# Shaping a nanobody against a Parabacteroides DUF6429 protein

The target was a DUF6429 domain-containing protein from an unclassified Parabacteroides, possibly a single domain of it: MKTIDEVKRDLTLILLYLNSWEEQAHVPYRRSWKGYDFDDIDKLIEQEFISGKHTSKSISFYEEGIAKAKELAKEYGIEV

The starting binder was a nanobody (VHH) of 112 residues: EVQLVESGGGLVQAGGSLRLSCVASGITIGNYEMAWYRQPPGNERDWVATIGKRRTHYADSVKGRFTVSRDNAKNTLYLQMNSLEPEDTATYYCWDLKYEIWGQGTLVTVSS

Modelled complex:
């Protein structure tokens, strides 16, 4: 059974992915705007799913973060 | 301070090979994404290859000819370039996803 905090963190990673875009010609990876609880963002960075400086307005997905977001989306019944 | 320094560029004939190195300092490279880009003379910077934790990815134009790898003990990312073509002429840059930093670049010139 997941706690409410764990669910919020799961949903944060899913939302980051759903709102993400591919970097254009310069960087071939996905980025997403912050706009979520700083504690959840910080923990996702600690888990090495996403990257981003604390003062940055956006994050970048690591490959493992994309895989985890897709896995969690399926767990929550979301087609991605 | 965090730095990426590329080396190994030079002049090579078509069909030849070169191995580029990107030495990181101020950080220990890990299993997070790093990439190679290149900028042909007078053009935009193009993605070449990415190495992640489990997978490597290549632009179609270099697939089968280039290989990206890293040596964590030497804190170095490599790009092995085989079967070079004049169209591969460019300044090659190393990119670190975690710190969002670029190296200074190393020039590769492939003559026909």
């Amino acid at each position: 059974m997941k706690t409410i905090d764990e669910v919020k963190r799961d949903l944060t990673l899913i939302l980051l992915y759903l709102n993400s875009w591919e970097e254009q010609a310069h960087v071939p990876y996905r980025r997403s705007w912050k706009g979520y609880d700083f504690d959840d963002i910080d923990k996702l960075i600690e888990q090495e799913f996403i990257s981003g400086k604390h003062t940055s307005k956006s994050i970048s997905f690591y490959e493992e973060g994309i895989a985890k977001a897709k896995e969690l989306a399926k767990e929550y019944g979301i087609e991605v | 301070e965090v730095q990426l320094v590329e080396s190994g560029g030079g002049l090579v004939q078509a069909g030849g090979s070169l191995r580029l190195s990107c030495v990181a300092s101020g950080i220990t490279i890990g299993n997070y994404e790093m990439a190679w880009y290149r900028q042909p003379p007078g053009n935009e910077r193009d993605w070449v290859a990415t190495i992640g934790k489990r997978r490597t990815h290549y632009a179609d134009s270099v697939k089968g000819r280039f290989t990206v790898s890293r040596d964590n003990a030497k804190n170095t990312l490599y790009l092995q370039m085989n079967s070079l073509e004049p169209e591969d002429t460019a300044t090659y840059y190393c990119w670190d996803l975690k710190y969002e930093i670029w190296g200074q670049g190393t020039l590769v010139t492939v003559s026909s």

The site joined a loop carrying target Val27, Pro28 and Tyr29 to a stretch running from target Ser60, in a strand, through Tyr62 to the helical Glu63 and Glu64. Target Glu48 and Ser51 lay nearby. This surface offered rings to pack against, backbone groups for hydrogen bonds and several negative charges. The nanobody met it with all three binding loops, CDR1 to CDR3, and with framework Trp47.

Residues are numbered sequentially along each chain, not by an antibody scheme, and belong to the nanobody unless assigned to the target. Every structure and outcome here was predicted by computer, and none was measured.

## CDR1, CDR3 and the target's tyrosines

The first mutant combined Glu33→Tyr in CDR1 with Trp95→Tyr and Glu100→Gln in CDR3. Glu33 had rested against target Tyr62 and Glu63, bonding to the latter's backbone despite their like charges. Trp95 had touched target Tyr29, and Glu100 had formed a salt bridge with target Arg31. Predicted binding was weaker than for the starting design. No reliable pose emerged to show which mutation was responsible.

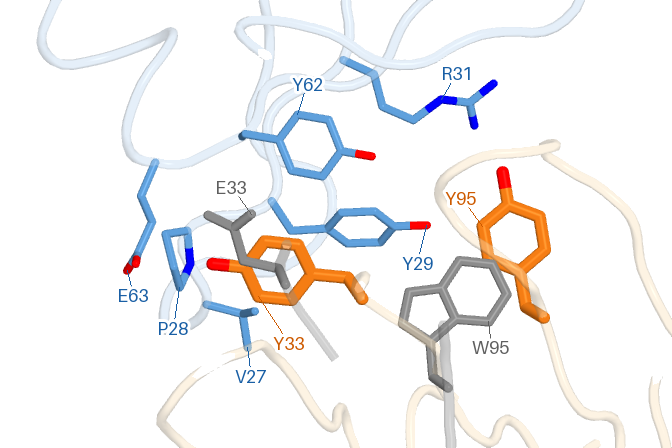
Glu33→Tyr and Trp95→Tyr near target Tyr29, Tyr62 and Glu63, with old side chains in gray, new ones in orange and target residues in blue. Each close-up shows one of several predicted models, with close polar atoms joined by dashes; a bond that most other predictions lack is treated as absent in the text.

Next, Tyr32→Asn, Glu33→Asp and Lys98→Val were made in the starting design. All three old residues had touched target Tyr62, and Lys98 had also made a backbone hydrogen bond to target Ser51. The mutant underperformed in silico and could not be placed with confidence. The smaller side chains may have left the target's ring poorly covered.

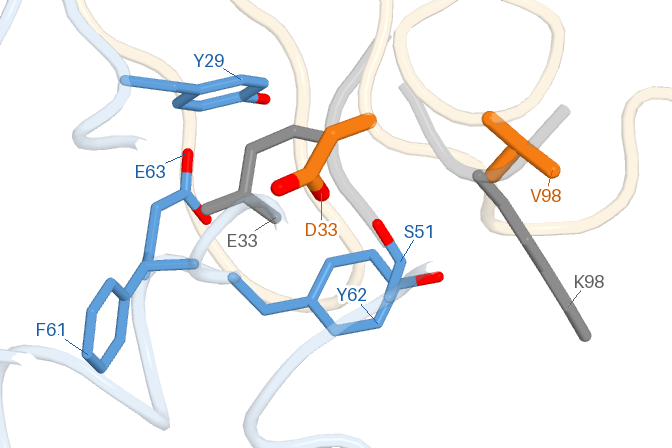
Glu33→Asp and Lys98→Val with target Ser51, Tyr62 and Glu63.

Lys53→Arg in CDR2, Lys98→Phe and Glu100→Met replaced residues that had met target Glu64, Tyr62 and Arg31, respectively. Predicted binding was essentially unchanged, and the mutations were not kept. The nanobody took a different pose, with Arg53 making a backbone hydrogen bond to target Glu48, Phe98 against target Lys53, and Met100 against target Glu23, Tyr29 and Arg31. New packing perhaps offset the lost salt bridge.

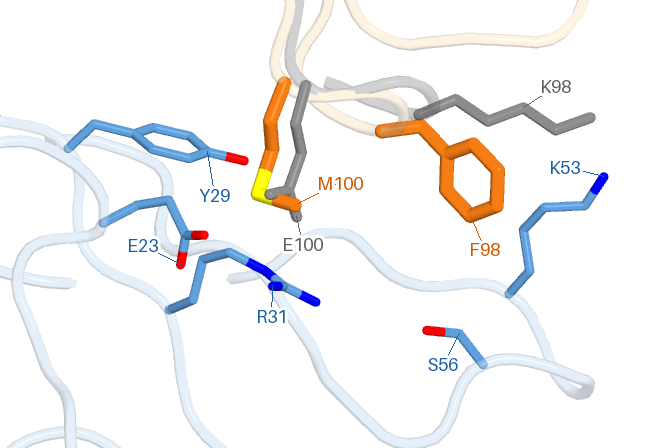
Glu100→Met and Lys98→Phe near target Glu23, Tyr29, Arg31 and Lys53, with the old binder laid onto the new pose.

Trp95→Val alone removed the large ring that had leaned on target Tyr29. It was predicted to be harmless but was not adopted. Val95 made no lasting contact and the pose shifted, so a different fit may have compensated.

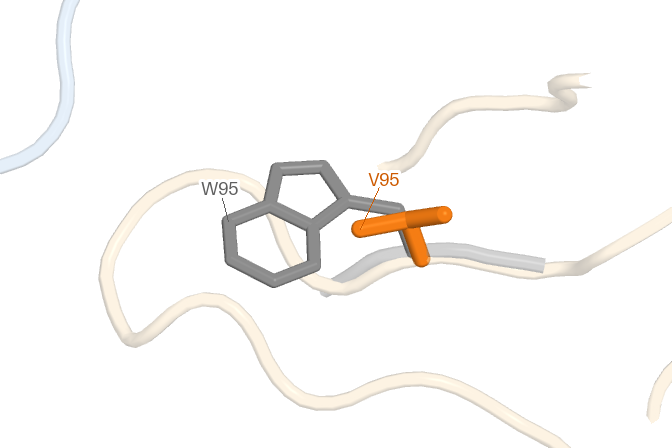
Trp95→Val, with the old binder superimposed on the new pose.

Asn31→Ser, Tyr32→Gln and Glu33→Asn rewrote part of CDR1. Asn31 had had no steady partner, whereas the other two had lain against target Tyr62. Predicted binding was reduced, and the pose became uncertain. Lost packing was a plausible cause, although no single mutation could be blamed.

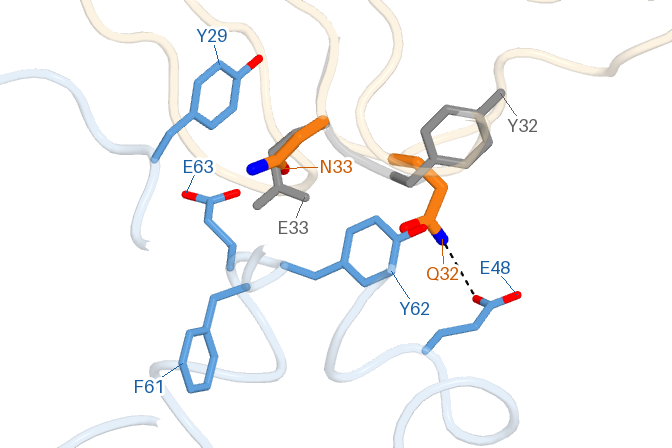
Glu33→Asn and Tyr32→Gln beside target Glu48, Tyr62 and Glu63.

Tyr32→Phe took only the hydroxyl from the ring touching target Tyr62. Predicted binding stayed about level, so the starting design remained the best design so far. Phe32 contacted target Glu48 and Tyr62, suggesting that the hydroxyl was dispensable.

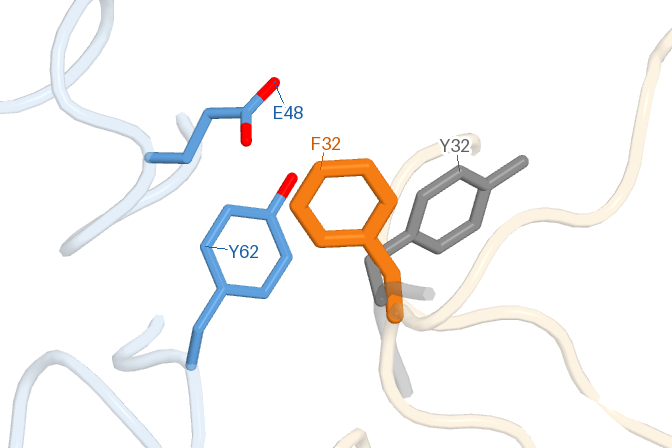
Tyr32→Phe beside target Glu48 and Tyr62.

Tyr32→Gly was then combined with Arg55→Leu and Glu100→Pro. Arg55, in CDR2, and Glu100 had formed salt bridges with target Glu63 and Arg31, respectively. This mutant was predicted to bind more weakly and gave no dependable pose. The missing ring, the lost charges or the effects of glycine and proline on loop shape could each have contributed.

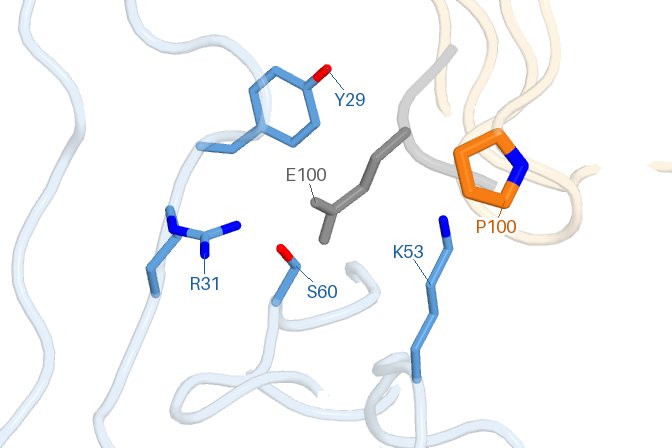
Glu100→Pro near target Tyr29, Arg31, Lys53 and Ser60.

## CDR2 between target Pro28 and Glu63

Glu33→Gln was made together with Thr50→Tyr and His57→Tyr in CDR2. Glu33 had sat close to the negative charge of target Glu63, while Thr50 and His57 had only grazed target Pro28 and Glu63, respectively. Predicted binding was stronger, and this became the best design so far.

Both new tyrosines packed against target Val27 and Pro28. Tyr50 also reached target Tyr29 and hydrogen-bonded to the backbone of target Pro28. Gln33 kept the old packing and bonded to the backbone of target Pro28 and Glu63. Elsewhere, Tyr32 and Lys98 engaged target Glu48, Trp47 moved to target Gln24, and Lys53 and Arg54 left target Glu64. Covering the loop with rings and easing charge repulsion may both have helped, but their effects were not separated.

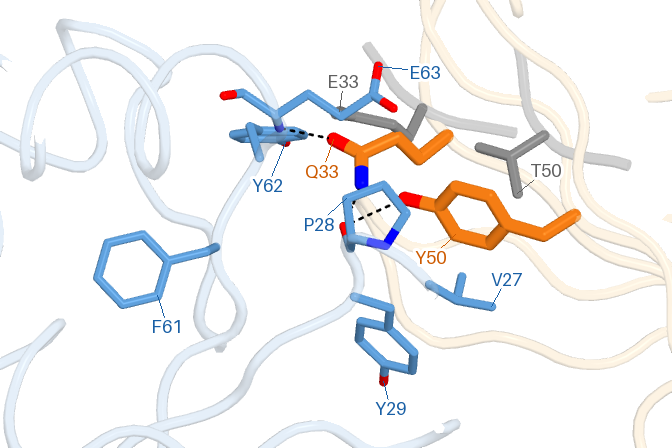
Glu33→Gln and Thr50→Tyr with target Val27, Pro28, Tyr29, Tyr62 and Glu63.

On this background, Lys53→Ile replaced a residue whose contact was a backbone hydrogen bond to target Glu63. The mutation was predicted to be helpful and was carried forward. Ile53 retained that bond and packed against the same glutamate, to which Tyr50 gained a hydrogen bond. Glutamate has a nonpolar stem beneath its charge, which a compact hydrophobic side chain probably suited better.

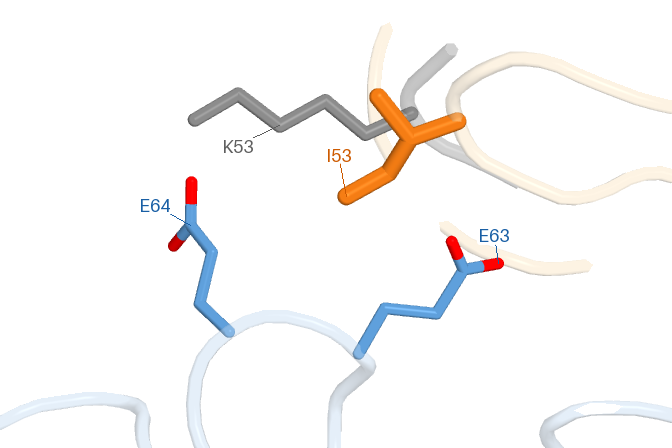
Lys53→Ile next to target Glu63 and Glu64.

Ile53→Arg put a long, positive side chain in place of the one resting on target Glu63. Predicted binding was reduced. Arg53 formed a salt bridge with target Glu48, but target Glu63 lost its packing with residues 33 and 53 and its bond to Tyr50. Leu97 in CDR3 also lost a backbone hydrogen bond to target Ser51. The new charge pair apparently did not repay these losses.

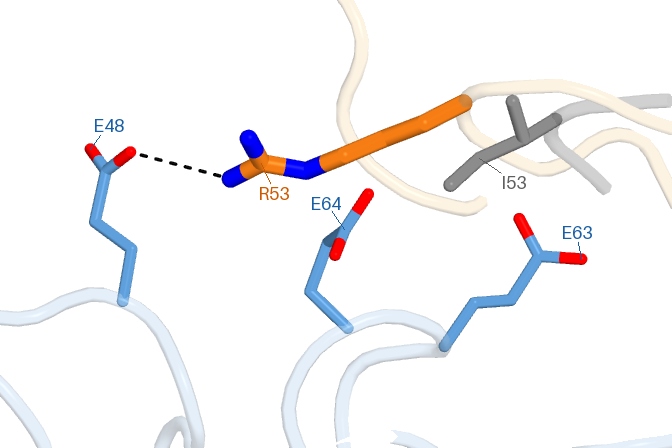
Ile53→Arg among target Glu48, Glu63 and Glu64.

Ile53→Tyr exchanged the same packing residue for an aromatic one. The mutant underperformed the best design so far in silico. The backbone bond to target Glu63 survived, but the packing and the Tyr50 bond to that residue did not. Shape therefore seemed to matter as well as the absence of charge.

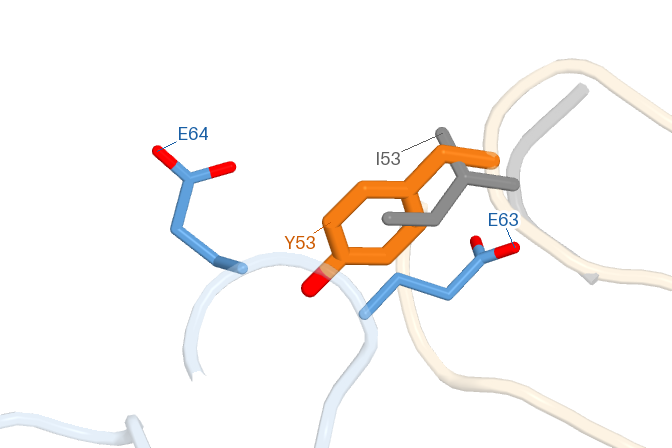
Ile53→Tyr next to target Glu63 and Glu64.

Ile53→Arg returned alongside Tyr57→Ile and Tyr99→Asp. Tyr57 had covered target Val27 and Pro28, while Tyr99 in CDR3 had only brushed target Lys53. Predicted binding was far weaker. Arg53 paired with target Glu48 and Glu64, but Ile57 reached only target Pro28, and Tyr50 lost its backbone bond there and its contact with target Tyr29. The drop exceeded that for Arg53 alone, plausibly because the hold on the loop had loosened.

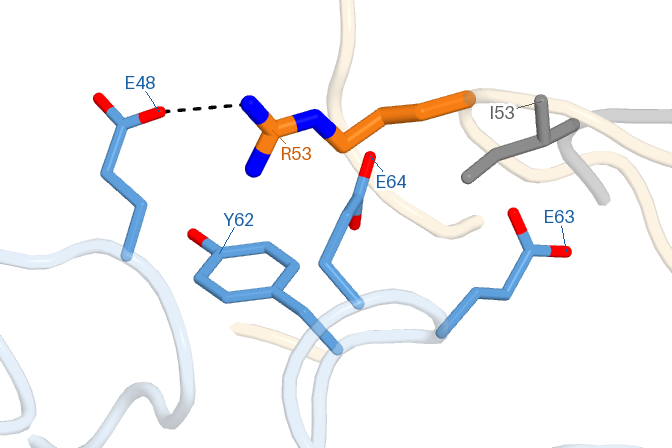
Ile53→Arg with target Glu48, Tyr62, Glu63 and Glu64.

Another mutant carried Tyr50→Met, Ile53→Gln and Lys98→Tyr. Tyr50 had linked the target's loop to its Glu63, where Ile53 also packed, and Lys98 had met target Glu48 and Tyr62. The combination was predicted to be harmful. Met50 still touched target Val27 and Pro28 but lacked the tyrosine's hydrogen bonds, and Tyr98 could form no salt bridge. New bonds from Gln53, Arg54 and Tyr57 to the target's helix seemingly failed to compensate.

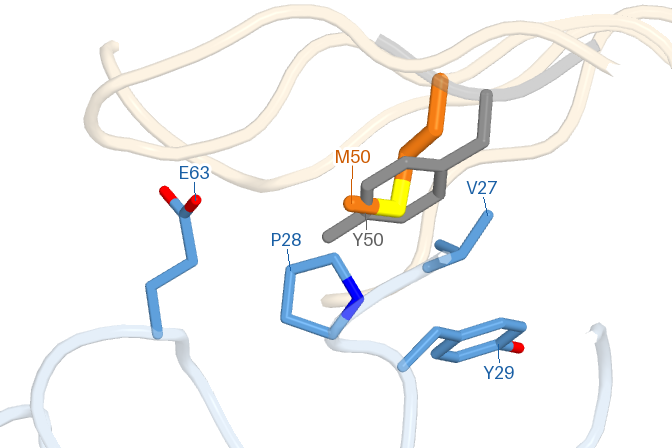
Tyr50→Met beside target Val27, Pro28, Tyr29 and Glu63.

## Around target Tyr62 and along the rim

Gln33→Arg, Gly52→Asn and Lys98→His came next. Gln33 and Lys98 had both lain against target Tyr62, and Gly52 had just reached target Glu63. The mutant was predicted to bind much more weakly, with no trustworthy pose. Crowding by the larger side chains at 33 and 52 was one possible reason.

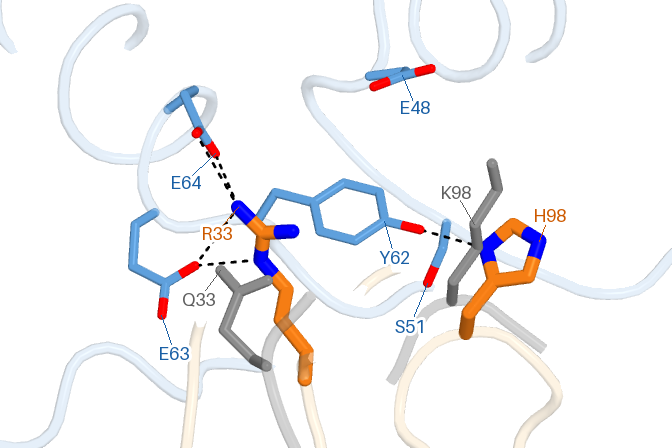
Gln33→Arg and Lys98→His near target Glu48, Tyr62 and Glu63.

Tyr32→Leu, Arg54→Val and Tyr99→Glu altered one residue in each CDR. By now Tyr32 and Tyr99 only skimmed target Tyr62 and Lys53, respectively, and Arg54 had no stable partner. Predicted binding improved, making this the best design so far. Leu32 made no steady contact, Val54 and Glu99 touched the target only lightly, and Lys98 lost its salt bridge to target Glu48. The contacts did not explain the gain.

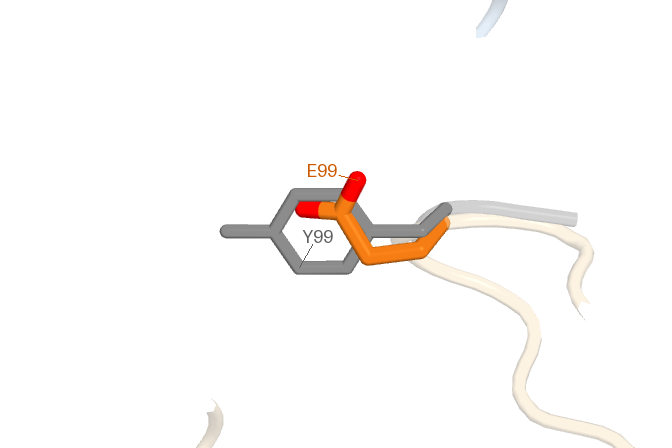
Tyr99→Glu in the nanobody.

Gln33→Arg was then combined with Val54→Arg and Leu97→Tyr. Gln33 had packed against target Tyr62 and Glu63, Val54 had grazed the latter, and Leu97 had nestled among target Tyr29, Ser60 and Tyr62. Predicted binding fell sharply, and the pose was unresolved. Larger residues may not have fitted at 33 or 97. Both mutants with Arg33 fared badly, although that mutation was never tested alone.

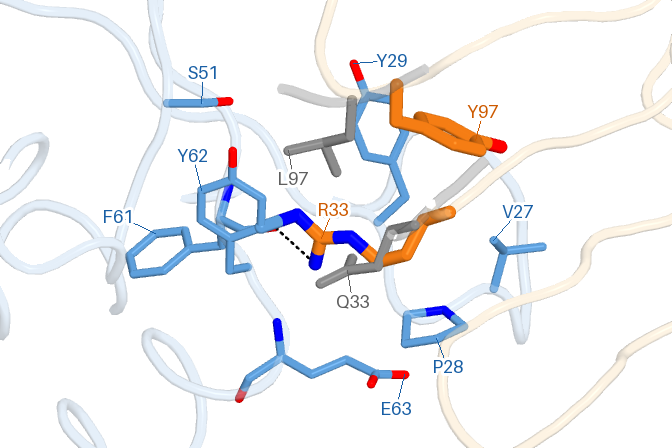
Gln33→Arg and Leu97→Tyr near target Tyr29, Ser51, Tyr62 and Glu63.

Lys98→Arg preserved the charge of a residue then in only slight contact with target Glu48, Ser51 and Tyr62. Predicted binding was weaker. Arg98 made a salt bridge, a backbone hydrogen bond and a packing contact with those residues, respectively, while Glu100 lost a hydrogen bond to target Ser60. These changes offered no clear explanation.

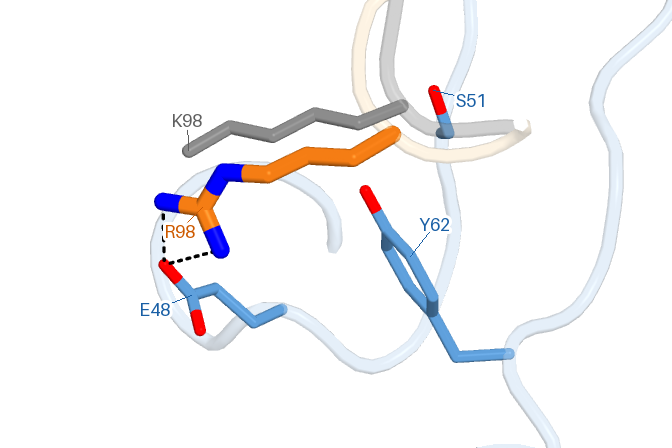
Lys98→Arg with target Glu48, Ser51 and Tyr62.

Arg55→Gly removed a side chain that no longer held any steady contact with the target. The mutant outperformed the best design so far in silico and was kept. Gly55 found no partner either, but Val54 gained packing and a backbone hydrogen bond with target Glu63, and Tyr57 reached target His26. Ile53 stopped packing against target Glu63, and Glu100 lost its bond to target Ser60. Glycine's flexibility may have let CDR2 settle more favorably.

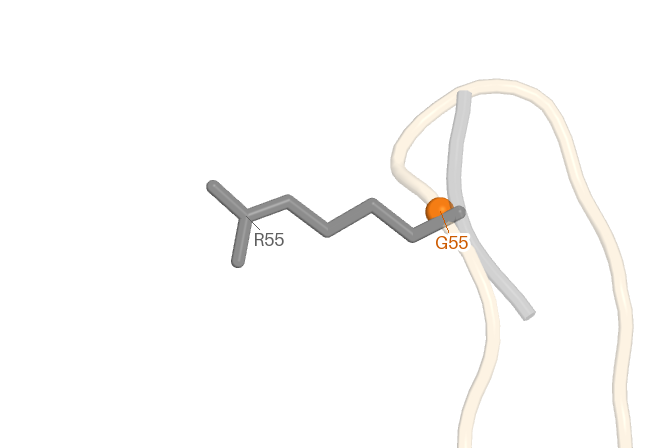
Arg55→Gly in the nanobody.

## The interface as a whole

The best design overall had this sequence: EVQLVESGGGLVQAGGSLRLSCVASGITIGNLQMAWYRQPPGNERDWVAYIGIVGTYYADSVKGRFTVSRDNAKNTLYLQMNSLEPEDTATYYCWDLKEEIWGQGTLVTVSS

It carried Tyr32→Leu, Glu33→Gln, Thr50→Tyr, Lys53→Ile, Arg54→Val, Arg55→Gly, His57→Tyr and Tyr99→Glu. Its interface was modelled with confidence, and it was predicted to bind far more tightly than the starting design.

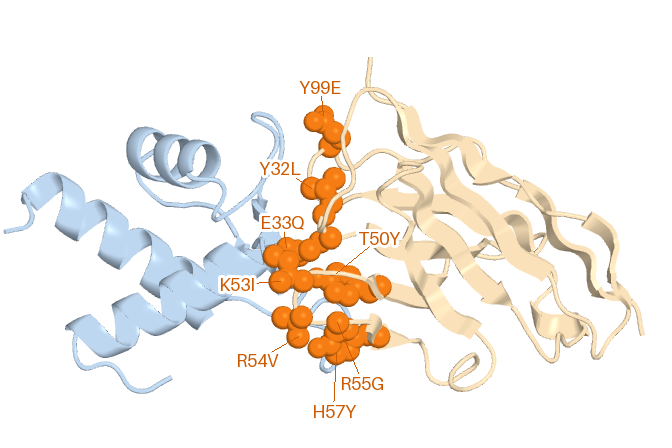
The final complex, with the target in pale blue, the nanobody in pale orange and side chains that differ from the start as orange spheres.

The predictions favored a binder that held both the target's Pro28 loop and its Tyr62 to Glu64 stretch. At the loop, they favored tyrosines at 50 and 57, with Tyr50 supplying hydrogen bonds as well as a ring, flanked by Trp47 and the more replaceable Trp95. Around target Tyr62, they favored neutral Gln33 and aliphatic Leu97, with lysine preferred to arginine at 98. The evidence for positions 33, 50, 57 and 97 came only from combined mutations.

Beside target Glu63 and Glu64, the favored residues were compact, uncharged Ile53 and Val54, both making backbone hydrogen bonds, followed by Gly55. The predictions argued against lysine, arginine or tyrosine at 53 and, less directly, against bulky residues at 33 or 97 and loss of the rings at 50 or 57. Although this site was acidic, close packing and backbone hydrogen bonds generally served it better in silico than added positive charge.